Student: The target is a bacterial YCII-related domain-containing protein.

Target sequence: MSKFVLAHIGFEQPTDEIMAAWMKWFEDIKDLTVENVGLGIGKEVSPAGIKDINFDSQVTTGYTIIEVESLDEAVKIAQACPSITSIKVQEVRSH

Starting minibinder: DDDVPVPEYVPPGVFFEIMTEAMRIYLRTKREIKARGEKPLTEKEQIRLFLRLLRILFRIKAQQ

Tutor: All the structures and effects we discuss are model predictions, untested by experiment.

Student: Is the effect on affinity of P to S at binder position 7 positive, negative, or null?

Tutor: Positive, by prediction, so this candidate becomes the parent sequence. Neither loop residue keeps a contact with the target. Elsewhere, binder F15 shifts from target W22 to F11, and binder T20 meets target N36. Removing proline may let the loop settle differently.

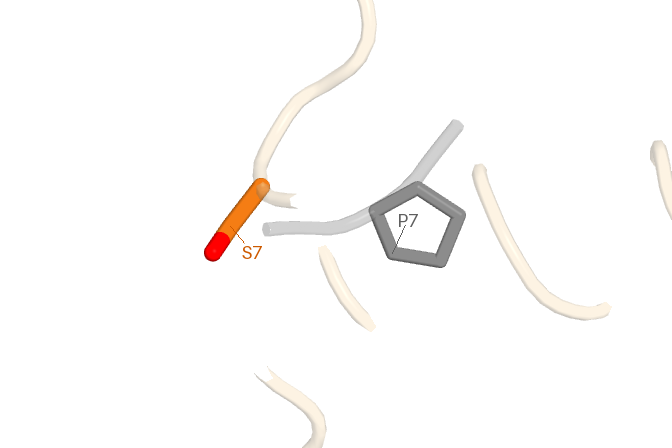
P to S at position 7, with the old side chain gray and the new one orange; target residues, blue in close-ups, are too distant to appear. These views use one predicted model apiece and draw its polar contacts as dashes; the text follows the consensus of the predictions, so the two can differ.

Student: Does I to F at position 47 reduce binding to the target?

Tutor: Yes, it sharply reduces predicted binding. Both side chains rest on target A20 from the second helix, but binder E43 loses its salt bridge to target K24, and binder L51 leaves target D16. The ring may be too bulky to let this helix sit properly.

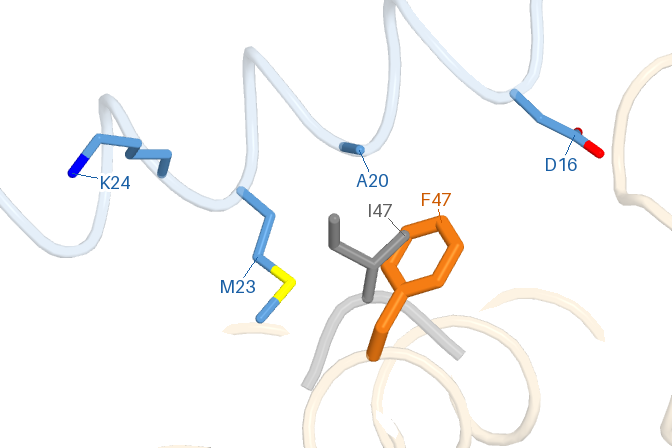
I to F at position 47, with target D16, A20, M23 and K24.

Student: Gain, loss or no change from V to H at position 10?

Tutor: A large predicted loss. This loop valine lies against target P14 and makes a backbone hydrogen bond to Q13. Histidine only grazes Q13, while binder Y9 loses that same partner and binder F15 loses target F11 and P14. A compact, branched side chain probably helps hold the loop in place.

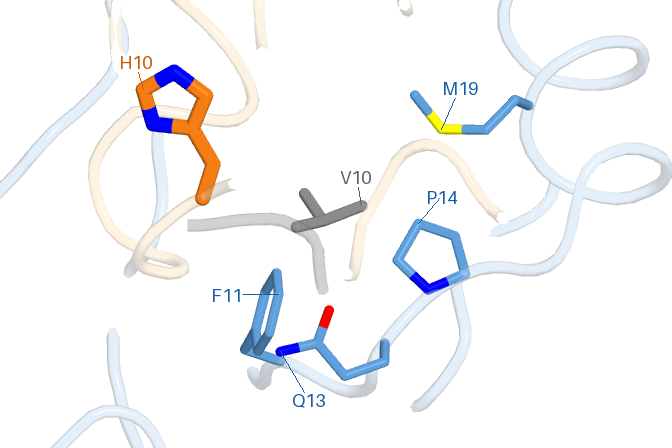
V to H at position 10, with target F11, Q13, P14 and M19.

Student: Does M to Y at position 19 hurt binding?

Tutor: Yes, it is predicted to hurt badly. From the first helix, the binder's methionine nestles against target M19, W22 and F26. Tyrosine keeps those partners and adds hydrogen bonds to the target backbone at M19 and M23, but binder Y9 and T20 lose target Q13 and N36, respectively. Accommodating the rigid ring may displace other parts of the binder.

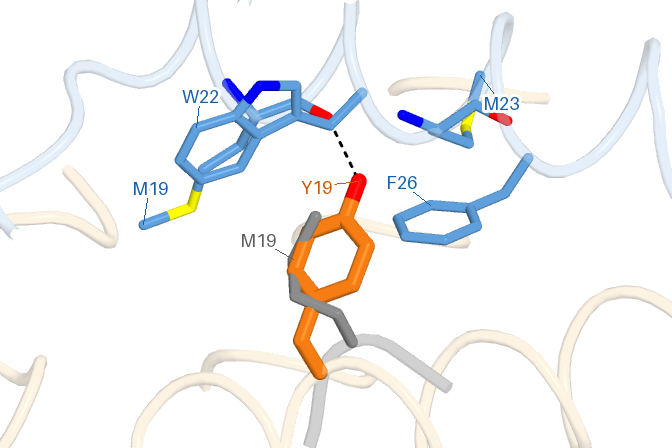
M to Y at position 19, with target M19, W22, M23 and F26.

Student: Does E to D at position 43 strengthen or weaken the complex?

Tutor: Neither, in the model, and the parent sequence stays. The shorter aspartate gives up glutamate's salt bridge from the second helix to target K24, which suggests that this pairing contributes little.

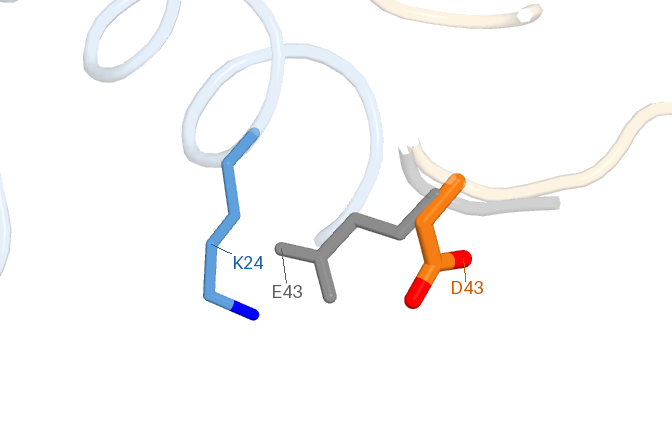
E to D at position 43, with target K24.

Student: Is the effect of F to Y at position 16 positive, negative, or null?

Tutor: Negative for predicted affinity. This first-helix phenylalanine sits among target H8, W22, F26 and G38. Tyrosine hydrogen-bonds to H8 and trades G38 for target T61 and G62, while binder F58 reaches target M19. Burying a hydroxyl may cost more than the new bond repays.

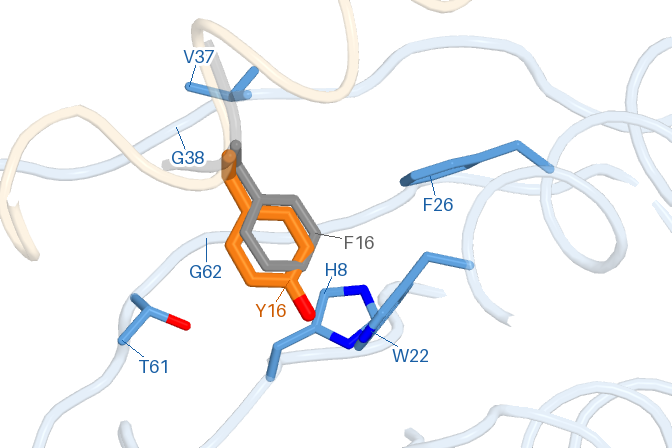
F to Y at position 16, with target H8, W22, F26, V37, G38, T61 and G62.

Student: Does F to N at position 16 reduce binding?

Tutor: Yes, computed binding falls steeply. Asparagine retains target G38 but loses H8, W22 and F26, and binder Y9 slips off target Q13. Together with the tyrosine candidate, this suggests that the pocket prefers a large, wholly nonpolar side chain.

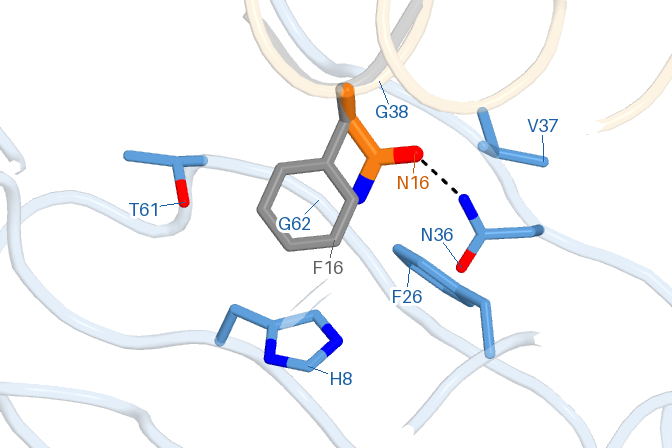
F to N at position 16, with target H8, F26, N36, V37, G38, T61 and G62.

Student: Gain, loss or no change from L to P at position 51?

Tutor: A large loss is predicted. Leucine leans on target D16, whereas the proline candidate cannot be placed reliably, so its contacts are unknown. Proline lacks the backbone hydrogen that helices rely on and probably disrupts the second helix.

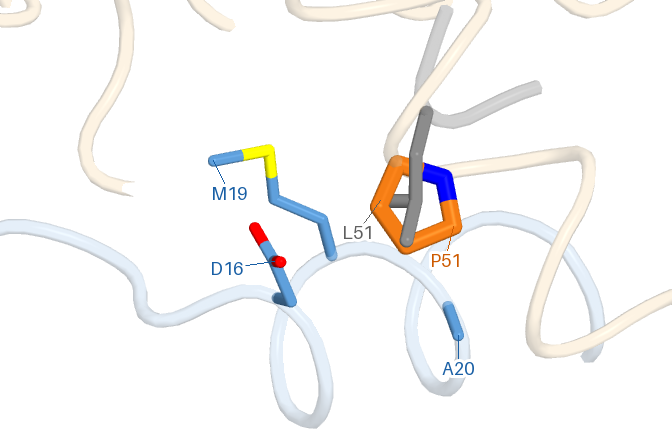
L to P at position 51, with target D16, M19 and A20.

Student: Does E to R at position 17 hurt binding?

Tutor: Yes, it is expected to. Either residue only brushes target G38 from the first helix, and binder V6 gains a contact with target M19. The charge is reversed, but the contacts don't explain the decline.

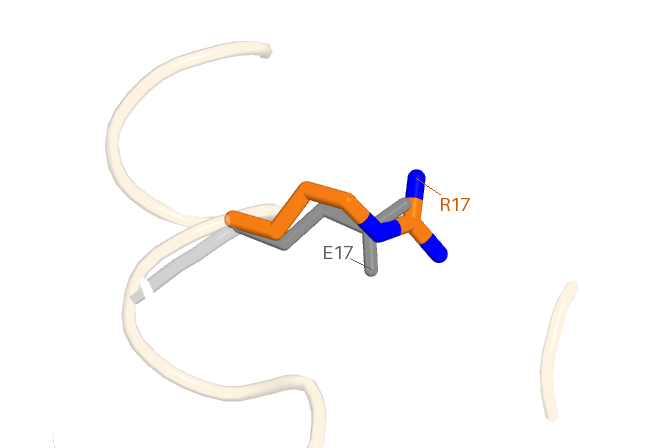
E to R at position 17, with no target residue near enough to show.

Student: Does R to H at position 55 strengthen or weaken the complex?

Tutor: It weakens the modelled complex. In the parent sequence this second-helix arginine has no lasting target contact, and histidine merely skims target D16. The salt bridge from binder E43 to target K24 disappears, but losing it was tolerated earlier, so the cause is unclear.

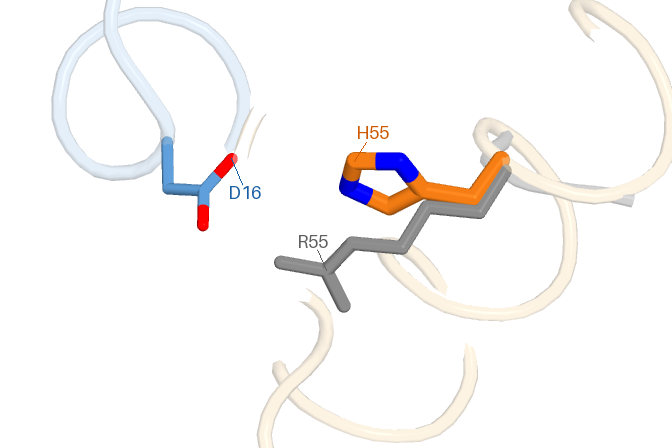
R to H at position 55, with target D16.

Student: Is the effect of M to L at position 19 positive, negative, or null?

Tutor: Positive for predicted affinity, and L19 joins S7 in the parent sequence. Leucine keeps target W22 and F26, though not target M19. Binder F58 picks up that methionine, binder S7 gains a backbone hydrogen bond to target D16, and binder Y26 loses its packing against target E27. Leucine may fill this hydrophobic site without the crowding that tyrosine seems to cause.

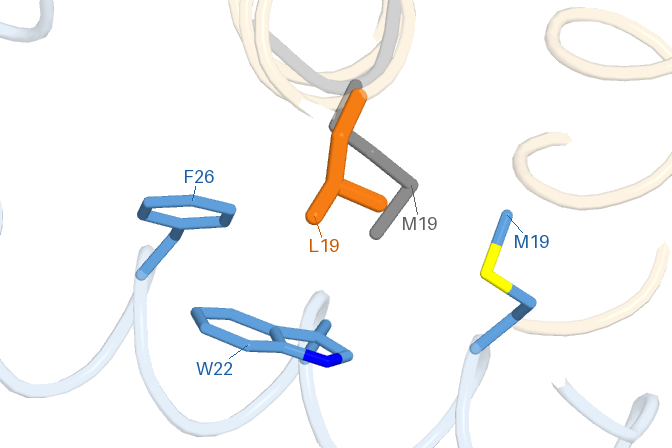
M to L at position 19, with target M19, W22 and F26.

Student: Does F to L at position 50 reduce binding?

Tutor: Yes, greatly, according to the prediction. Both residues touch target M23 from the second helix, but binder Y26 loses that methionine and its hydrogen bond to target E27, and binder F16 leaves target N36. The broad ring may provide packing that leucine cannot match.

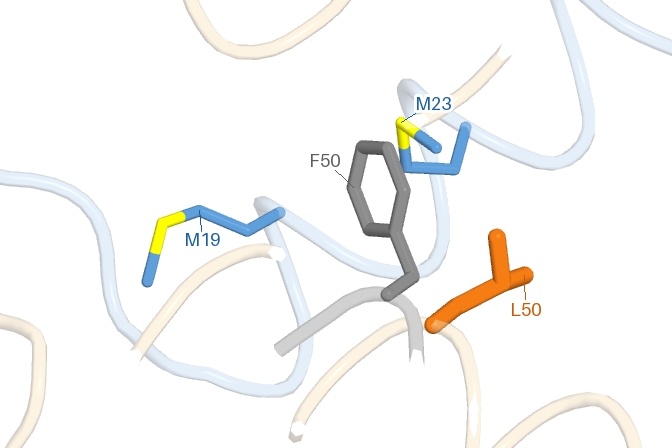
F to L at position 50, with target M19 and M23.

Student: Gain, loss or no change from G to E at position 13?

Tutor: A predicted gain, and the substitution enters the parent sequence. The loop glycine hardly reaches target L39, G40 and F55, whereas glutamate settles against G40 and F55. That added surface plausibly outweighs the loss of the backbone hydrogen bond between binder S7 and target D16. No salt bridge appears, so the charge itself may be incidental.

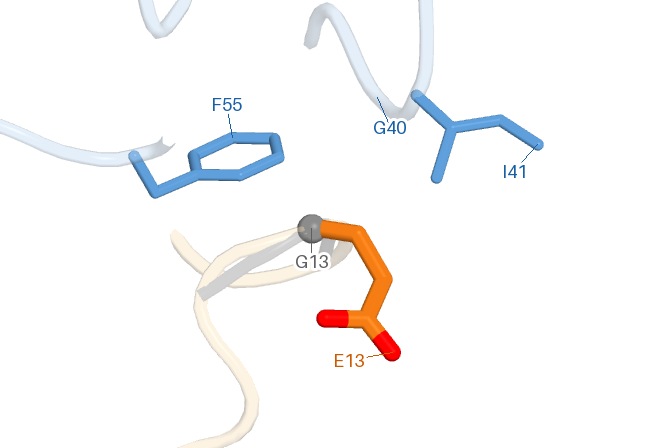
G to E at position 13, with target G40, I41 and F55.

Student: Does P to M at position 12 hurt binding?

Tutor: Yes, modelled binding suffers severely. Methionine still meets target F11 and F55, as proline does, but neighbouring binder E13 comes away from target G40. Proline's rigidity probably shapes the loop leading into the first helix.

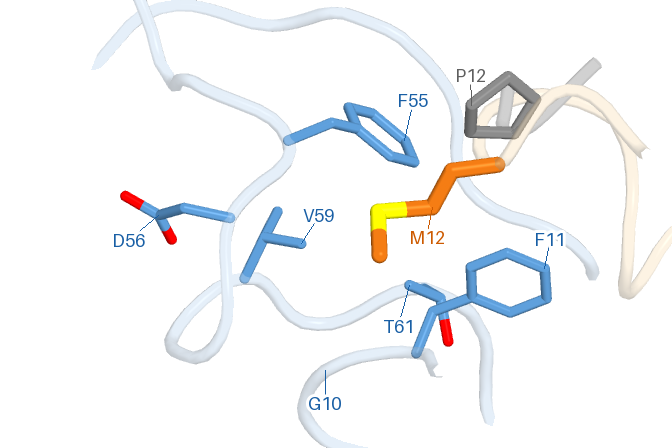
P to M at position 12, with target G10, F11, F55, D56, V59 and T61.

Student: With binder E13 now present, does F to L at position 50 strengthen or weaken the complex?

Tutor: It again weakens the predicted complex greatly. Leucine keeps target M23, and this time no other contact changes. The earlier disturbance of binder Y26 therefore seems unnecessary for the loss. The ring may cover the target methionine better or support the binder's own fold.

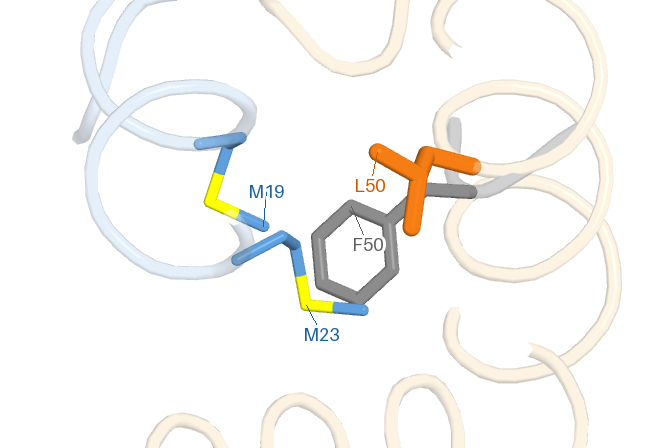
F to L at position 50 in the binder carrying E13, with target M19 and M23.

Student: Is the effect of Y to L at position 26 positive, negative, or null?

Tutor: Essentially null for computed affinity, so the parent sequence keeps tyrosine. Leucine preserves this first-helix contact with target M23 but cannot hydrogen-bond to target E27. Either that bond matters little, or new packing compensates, including binder F50 and L51 against target M19.

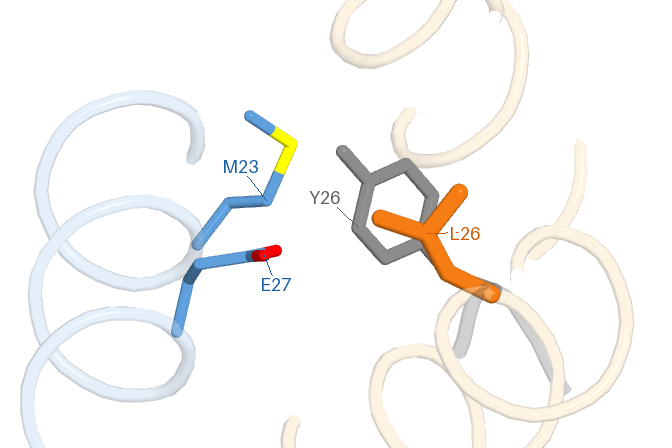
Y to L at position 26, with target M23 and E27.

Student: Does L to E at position 51 reduce binding?

Tutor: Yes, it reduces predicted binding. Where leucine rests against target D16, glutamate puts one negative charge beside another, and binder I47 loses target A20. Repulsion is the likely cause. Glutamate suits a helix, which may be why it costs less than proline.

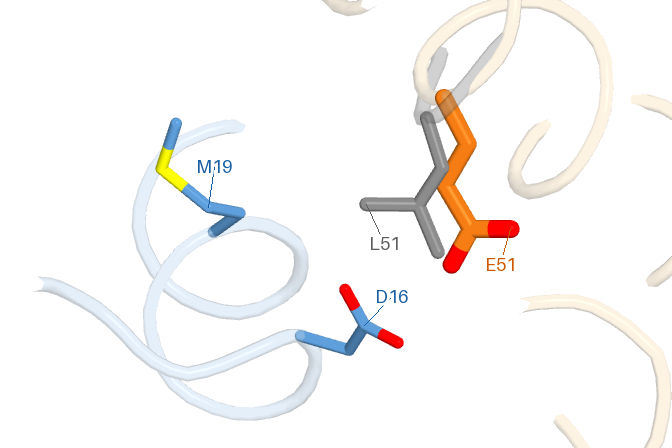
L to E at position 51, with target D16 and M19.

Student: Which candidate ranks best overall?

Tutor: The one combining P to S at position 7, M to L at position 19 and G to E at position 13. It is predicted to bind far better than the start, with a confidently modelled interface.

Its sequence: DDDVPVSEYVPPEVFFEILTEAMRIYLRTKREIKARGEKPLTEKEQIRLFLRLLRILFRIKAQQ

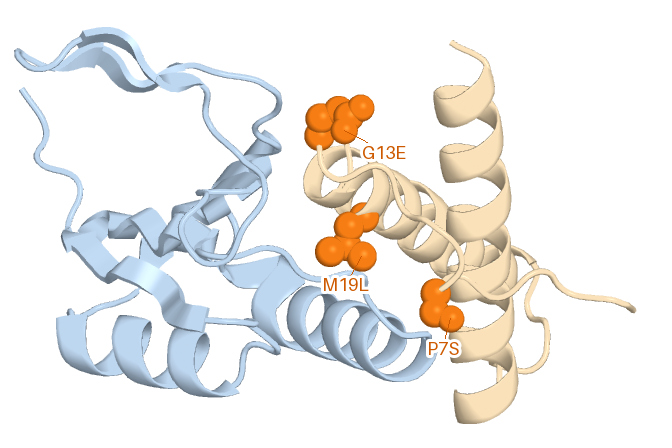
The whole final complex, with the target pale blue, the binder pale orange and the side chains that differ from the start as orange spheres.

Student: What does this target want from a binder?

Tutor: The predictions favor a snug, nonpolar centre, with binder F16 and L19 against target W22 and F26. In the binder's loop, they favor V10 beside target Q13 and P14, rigid P12 against target F11 and F55, E13 reaching target G40 and F55, and serine over proline at position 7. Along the second helix, they favor compact I47 on target A20, aromatic F50 on target M23 and uncharged L51 beside target D16.

Binder positions 26 and 43 tolerate the substitutions tried, while E17 and R55 are better kept, for unclear reasons. The predictions argue against rings at binder positions 10, 19 and 47, polar groups at 16, and proline or negative charge at 51. An extra hydrogen bond is not enough to earn a better prediction where a nonpolar side chain already fits.